# Substitutions in a minibinder against a CoA-binding domain protein

The target was a CoA-binding domain protein from Synergistota.

Target sequence: MNMEEIIESYVCRPCKVAVIGASQKQDRPVFGVMEYLKGQNFDLYPVNPSIAGEEVLGFLCYSSLSEVPENVDVVCLFVSPRHQEPILEEIRKLPYKPVVWMQPGAENDEAERKLTEEGYTVVKGACIMMTHQVYCAGD

Starting binder sequence: MSRQERLEKIRKEFKKLLKNSGMSAAYRYMLAEYFPLLMEKTKSEEALEKAEKIAKEFIPKLKKGEPLSLSDWKRLLKVMNELAKQ

In silico complex, binder last:
């Protein structure tokens, strides 16, 4: 699947997105991205141990990806590379292979290379919200 | 050129860059061209002044392909998200 097909399937069509590093703070970029995606009818699964059990924009926040009760289409990483090892291990333990989307500032070239060799689709270097606004808007 | 025509031009060029040069190049182009469109929508003088400072700092870096730190990305995206809420 090429990158254009990935964007059309997983960004231009609402899907299930785990948001790794979700925040309740309205001035954080992740909050604005979640608010936008909610408005585009995405189903969001916030993941952040620090606020697990609370809600973000009406979505229950989970302590870990493994506690999310559904298969997700996209795992969207907002955490920096040095904090990614636990979530990358959880992704590998899933019985399915979601798209791994590394937001700007969360790009991890080594993880991308390894995940790609393992058969994952990895996106880096782009914000999912901005991609939707420009590529998908007006369709 | 109207706002809609400018957005369509950005979308077409984004698609070309995505195919020919990869996501990072396409996204950097998109940010550099889309940010001014967002600034045109803002009604707040304070938001516009903040956005102009951010645009002046980051648009040249985006066009050059200069790597941005996590802190830089957070600052850039925070301002863009605030503008997009208009």
């Amino acid at each position: 699947m090429n990158m254009e097909e990935i964007i059309e399937s997983y960004v231009c069509r609402p899907c299930k997105v785990a948001v790794i590093g979700a925040s309740q703070k309205q001035d954080r970029p992740v909050f604005g991205v979640m608010e936008y995606l909610k408005g585009q009818n995405f189903d969001l699964y916030p993941v952040n141990p620090s606020i697990a059990g609370e809600e973000v924009l009406g979505f229950l926040c989970y302590s870990s990806l493994s506690e999310v009760p559904e298969n997700v289409d996209v795992v969207c990483l907002f955490v920096s590379p040095r904090h990614q090892e636990p979530i990358l291990e959880e992704i590998r333990k899933l019985p399915y292979k979601p798209v791994v989307w590394m937001q700007p500032g969360a790009e991890n070239d080594e993880a991308e290379r390894k995940l790609t060799e393992e058969g994952y689709t990895v996106v880096k270097g782009a914000c999912i919200m901005m991609t939707h606004q420009v590529y998908c808007a007006g369709d | 050129m109207s706002r809609q025509e400018r957005l369509e031009k950005i979308r077409k060029e984004f698609k070309k860059l995505l195919k020919n040069s990869g996501m990072s190049a396409a996204y950097r182009y998109m940010l550099a061209e889309y940010f001014p469109l967002l600034m045109e929508k803002t009604k707040s003088e304070e938001a516009l002044e903040k956005a102009e400072k951010i645009a002046k700092e980051f648009i040249p870096k985006l066009k050059k392909g200069e790597p941005l730190s996590l802190s830089d990305w957070k600052r850039l995206l925070k301002v863009m998200n605030e503008l997009a809420k208009q």

All structures and outcomes below were computed rather than measured, and real binding may differ.

## Round 1: L70F and K78S

Together, L70F and K78S in binder helix 4 raised predicted affinity. L70 had touched target G105, and the larger phenylalanine also reached target V79 and S80. K78 had only grazed target D27, whereas serine formed a hydrogen bond to its backbone. Elsewhere, binder M23 gained target G125, and binder K74 came near the like-charged target R28. Either substitution could have supplied the gain, and both entered the working design.

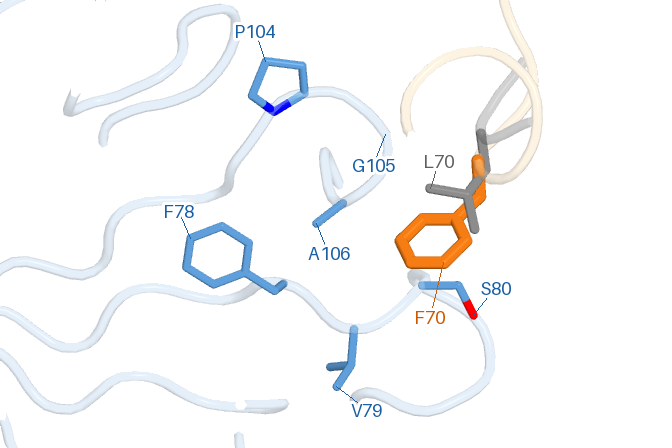
L70F is shown near target V79, S80 and G105, with the old side chain gray, the new one orange and target residues blue. Only one of the repeated predictions is pictured each time, with dashes for its possible hydrogen bonds; only those that persist from model to model count as bonds in the text.

## Round 2: R11F and W73F

The pairing of R11F in helix 1 with W73F in helix 4 was computed to be strongly unfavorable. In the working design, R11 lay against target V134, and W73 covered target P104 and G105. The variant could not be placed reliably on the target. Losing the positive charge, shrinking the aromatic ring or both may have been responsible, and neither substitution was kept.

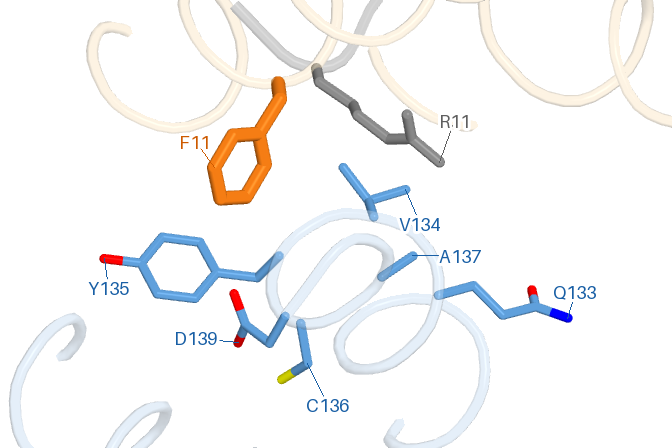
R11F is shown with target Q133, V134, Y135 and D139.

## Round 3: M23L and Y27H

With M23L and Y27H in helix 2, predicted affinity fell. M23 had contacted target M3, I7, W101, G125 and A126, while Y27 had rested on target P104, G125 to C127, and M130. A smaller, more polar histidine may have suited this largely nonpolar surface poorly, but the variant's binding mode was uncertain and the leucine's effect could not be separated. The pair was dropped.

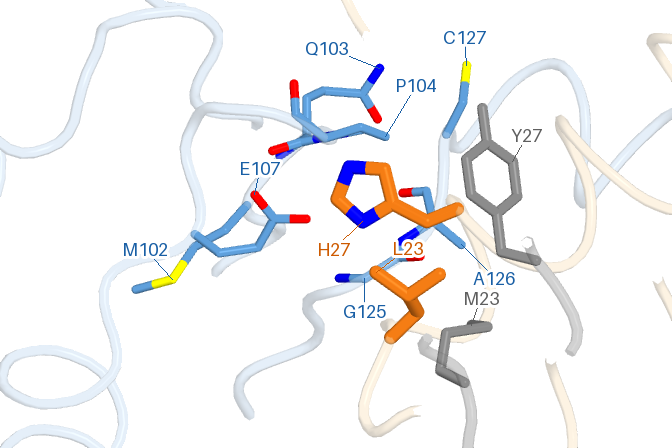
Y27H and M23L are overlaid on the earlier design's pose, near target P104, G125, A126 and C127.

## Round 4: K15Y and M23F

K15Y in helix 1 and M23F in helix 2 were jointly computed to be unfavorable. K15 had leaned on target Y135, and M23 on the hydrophobic patch around target M3 and I7. Rigid rings may have been harder to accommodate than these flexible chains, although no dependable model of the complex emerged to show it. The working design stayed as it was.

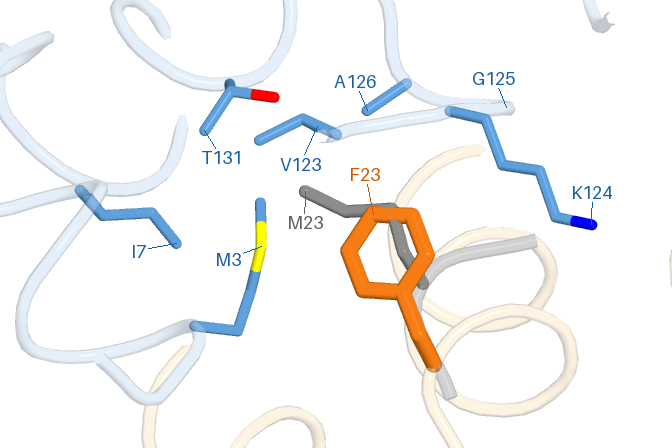
M23F is shown among target M3, I7, V123 and A126.

## Round 5: F70D

F70D in helix 4 left predicted affinity about the same and was not adopted. Aspartate kept the contact with target G105 but gave up target V79 and S80. Binder M23, W73 and L77 also lost touch with target G125, G105 and P29, respectively. This tolerance suggested that the ring at position 70 contributed little, despite its wider reach.

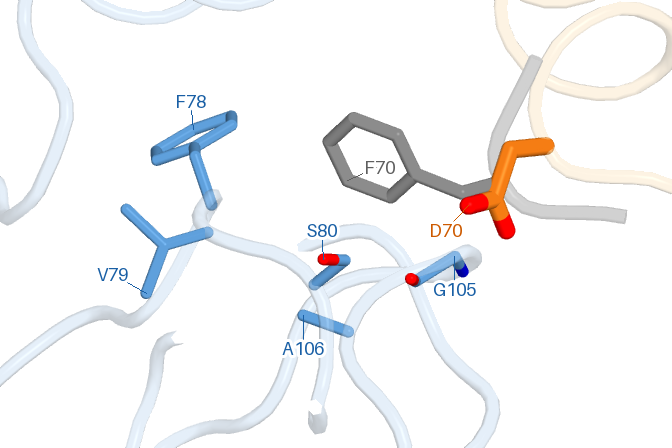
F70D is shown beside target V79, S80 and G105.

## Round 6: Y34F

The helix 2 substitution Y34F was computed to be neutral. Both rings lay against target M130, and the only contact lost was between binder M23 and target G125. The tyrosine hydroxyl therefore appeared dispensable in this arrangement, but removing it brought no advantage, and Y34 was retained.

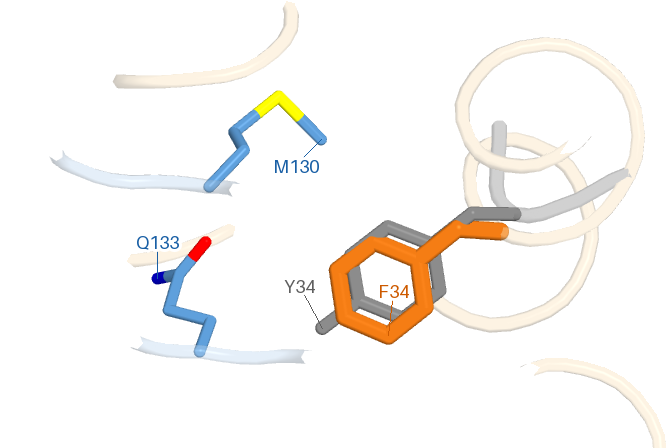
Y34F is shown with target M130 and Q133.

## Round 7: L18K and K85T

When L18K in helix 1 was combined with K85T in helix 4, predicted affinity fell sharply. L18 had made a hydrophobic contact with target M3, and K85 a salt bridge with target E35. The variant had no well-defined position on the target and was discarded. Placing a charge against the nonpolar methionine was a plausible cost, though loss of the salt bridge could also have contributed.

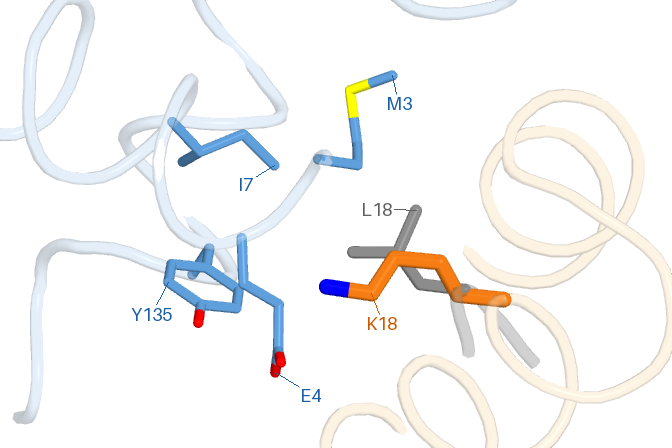
L18K is overlaid on the earlier design's pose, near target M3, E4, I7 and Y135.

## Round 8: Y27F

Y27F in helix 2 was computed to be favorable and joined the working design. Phenylalanine met the same target residues as tyrosine, namely P104, G125, A126, C127 and M130, while binder M23 lost target G125. The contacts thus did not explain the gain. One possibility was that the hydroxyl had been shielded from water without a good hydrogen-bond partner, a cost that phenylalanine would avoid.

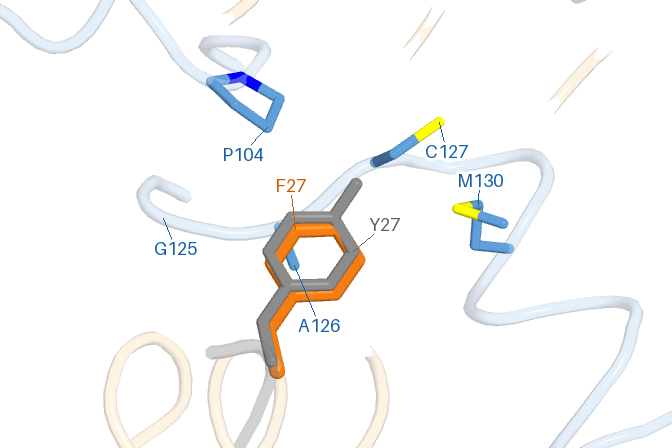
Y27F is shown against target P104, G125, A126, C127 and M130.

## Round 9: F27L and K74L

F27L in helix 2 and K74L in helix 4 produced a large fall in predicted affinity. F27 had spanned the surface around target A126 and M130, and K74 had touched target P29 while sitting close to target R28. No trustworthy arrangement was obtained for the variant, which was set aside. Any relief of charge repulsion was apparently outweighed, perhaps because leucine could not replace the broad face of the ring at position 27.

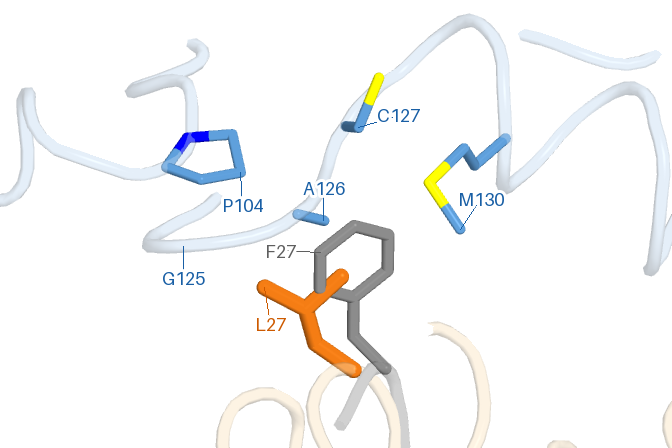
F27L is shown with target P104, A126, C127 and M130.

## Round 10: R11K

After R11K in helix 1, predicted affinity was essentially unchanged. Arginine had contacted target V134 and donated a hydrogen bond to the backbone of target Y135. Lysine preserved that bond, rested on Y135 instead and formed a salt bridge with target D139. Either long, positively charged side chain seemed to serve, and arginine remained.

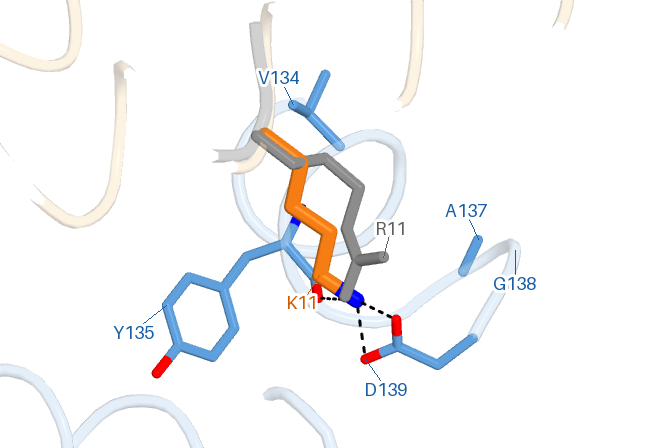
R11K is shown near target V134, Y135 and D139.

## Round 11: K74V and K85E

K74V and K85E, both in helix 4, were computed to be neutral as a pair and were not carried forward. Valine kept the contact with target P29 and removed the positive charge near target R28. Glutamate replaced the salt bridge to target E35 with a close approach of negative charges. The two effects may have cancelled, or both may have been small.

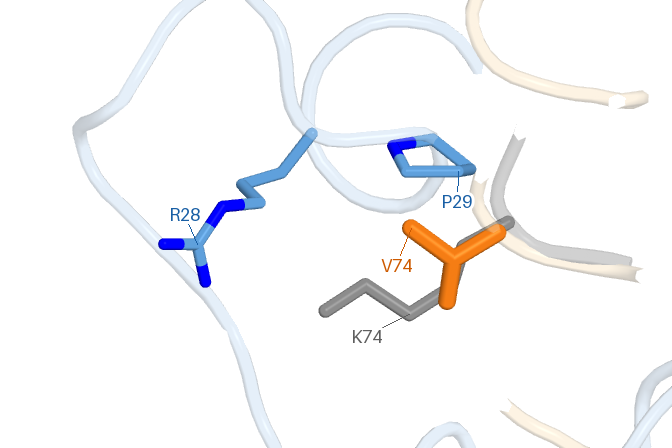
K74V is shown beside target R28 and P29.

## Round 12: R11D

R11D in helix 1 lowered predicted affinity steeply and was rejected. The short aspartate only brushed target V134 and lost arginine's hydrogen bond to the backbone of target Y135. Together with the tolerance for lysine, this suggested a need for length, a hydrogen-bond donor or positive charge, all of which would suit a target segment offering backbone carbonyls and the acidic D139.

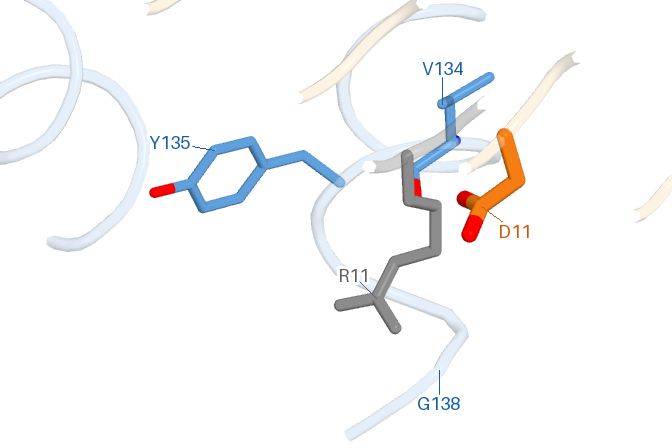
R11D is shown with target V134, Y135 and G138.

## Round 13: M30V

M30V in helix 2 made no appreciable difference to predicted affinity. Methionine had reached target M130 and V134, whereas the shorter valine met only V134. A smaller hydrophobic side chain thus appeared sufficient here, although the working design kept M30.

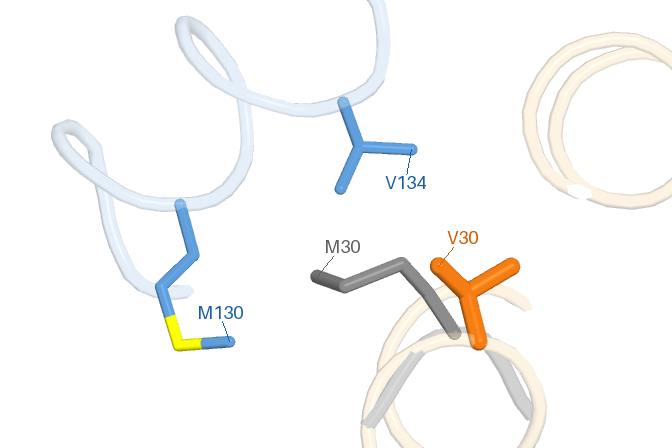
M30V is shown next to target M130 and V134.

## Round 14: F27N and L38F

The helix 2 substitutions F27N and L38F were computed to be unfavorable, and neither was retained. Asparagine stayed on target G125 and A126 but lost target P104, C127 and M130. L38 had made no consistent contact, and phenylalanine there only skimmed target M130. Reduced nonpolar coverage at position 27 seemed the likelier cause, though the substitutions were not tested separately.

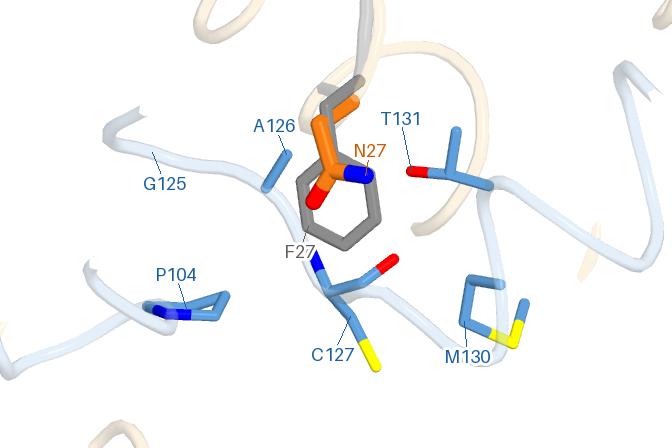
F27N is shown among target P104, G125, A126, C127 and M130.

## Round 15: M23A

With M23A in helix 2, predicted affinity rose greatly, and the substitution entered the working design. Methionine had contacted target M3, I7, W101 and A126, yet alanine scarcely reached M3. Binder F27 left target P104, G125, C127 and M130 and now lay on target M3, I7, V123 and A126. In binder helix 1, R3 gained a salt bridge with target D139, I10 met target V134, and R11 settled against target Y135.

Removing the methionine's bulk probably let the ring take over the hydrophobic patch and the binder reseat itself. This reading was consistent with the falls in predicted affinity for the pairs containing M23L or M23F, which kept a large side chain here.

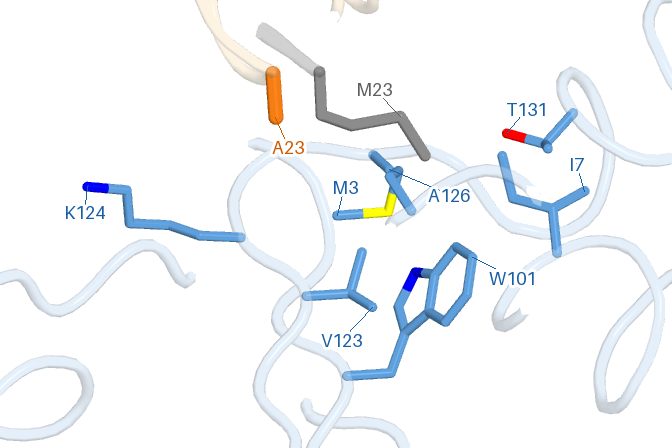
M23A is shown with target M3, I7, W101, V123 and A126.

## Round 16: F27Y and F70E

Combining F27Y in helix 2 with F70E in helix 4 was computed to be highly unfavorable. Tyrosine kept target M3 and A126 but lost target I7 and V123. Glutamate exchanged contacts with target S80 and G105 for a salt bridge with target R82. Binder I10 lost target V134, binder M30 shifted from target T131 to M130, and binder Y34 lost a hydrogen bond to target D139.

The earlier preference for F27 and tolerance of F70D pointed toward a hydroxyl poorly suited to the hydrophobic patch, without excluding a cost from glutamate. The pair was discarded.

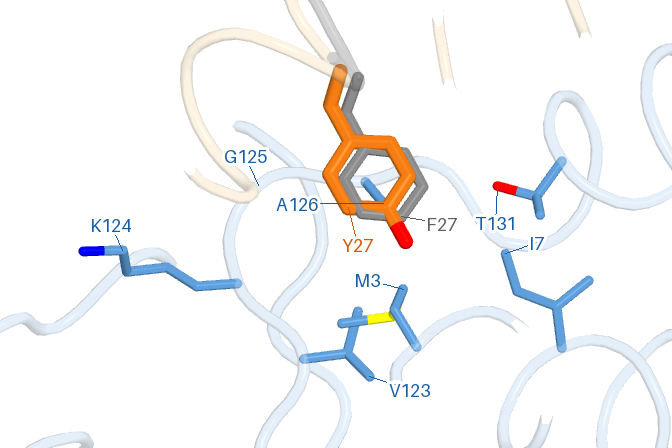
F27Y is shown near target M3, I7, V123 and A126.

## Round 17: W73F

W73F in helix 4, this time alone, caused predicted affinity to fall sharply and was not kept. Tryptophan had covered target P104 and G105, whereas phenylalanine touched target P104 and C127. Binder L77 lost target P104, and hydrogen bonds disappeared from binder Y34 to target Q133 and from binder S78 to the target D27 backbone. New contacts of binder M30 with target M130, and of binder F70 with target F78 and V79, did not compensate. The larger indole probably helped hold the wider interface in register.

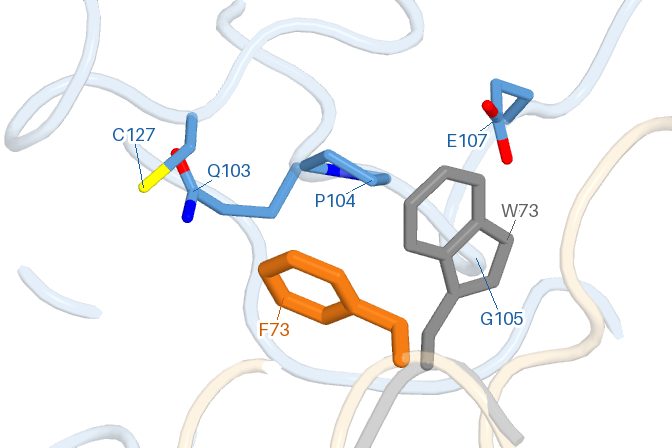
W73F is shown beside target P104, G105 and C127.

## The final design: M23A, Y27F, L70F and K78S

The best design overall was the working design from round 15. Its predicted affinity was far above that of the starting binder, and its interface was modelled with confidence.

Final binder sequence: MSRQERLEKIRKEFKKLLKNSGASAAFRYMLAEYFPLLMEKTKSEEALEKAEKIAKEFIPKLKKGEPLSFSDWKRLLSVMNELAKQ

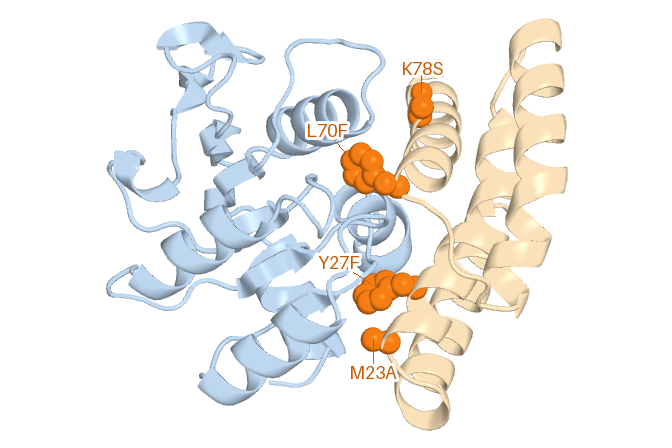
The whole final complex is shown with the target pale blue, the binder pale orange and the side chains changed from the start as orange spheres.

## What the predictions favored for this target

The predictions favored two aromatic anchors on the binder: phenylalanine at position 27, against target M3, I7, V123 and A126, and tryptophan at position 73, over the target loop at P104 and G105. They also favored a small alanine at position 23, apparently to make room for F27, and a long, positive side chain at position 11, near target V134, Y135 and D139.

Binder F14, L18, M30, L31, Y34, L77 and M80 supplied the surrounding nonpolar contacts, and binder S78 bonded to the target D27 backbone, although most of these were never varied alone. Before M23A reshaped the contacts, the binder tolerated valine at 30, phenylalanine at 34, aspartate at 70 and the paired substitutions at 74 and 85.

The clearest things to avoid were aspartate at 11, a smaller ring at 73, methionine's bulk at 23 and a hydroxyl at 27. Smaller or polar residues at 27 and lysine at 18 were also disfavored, but were tested only alongside other substitutions. Overall, the predictions favored side chains that fitted well together over those that individually touched the most of the target.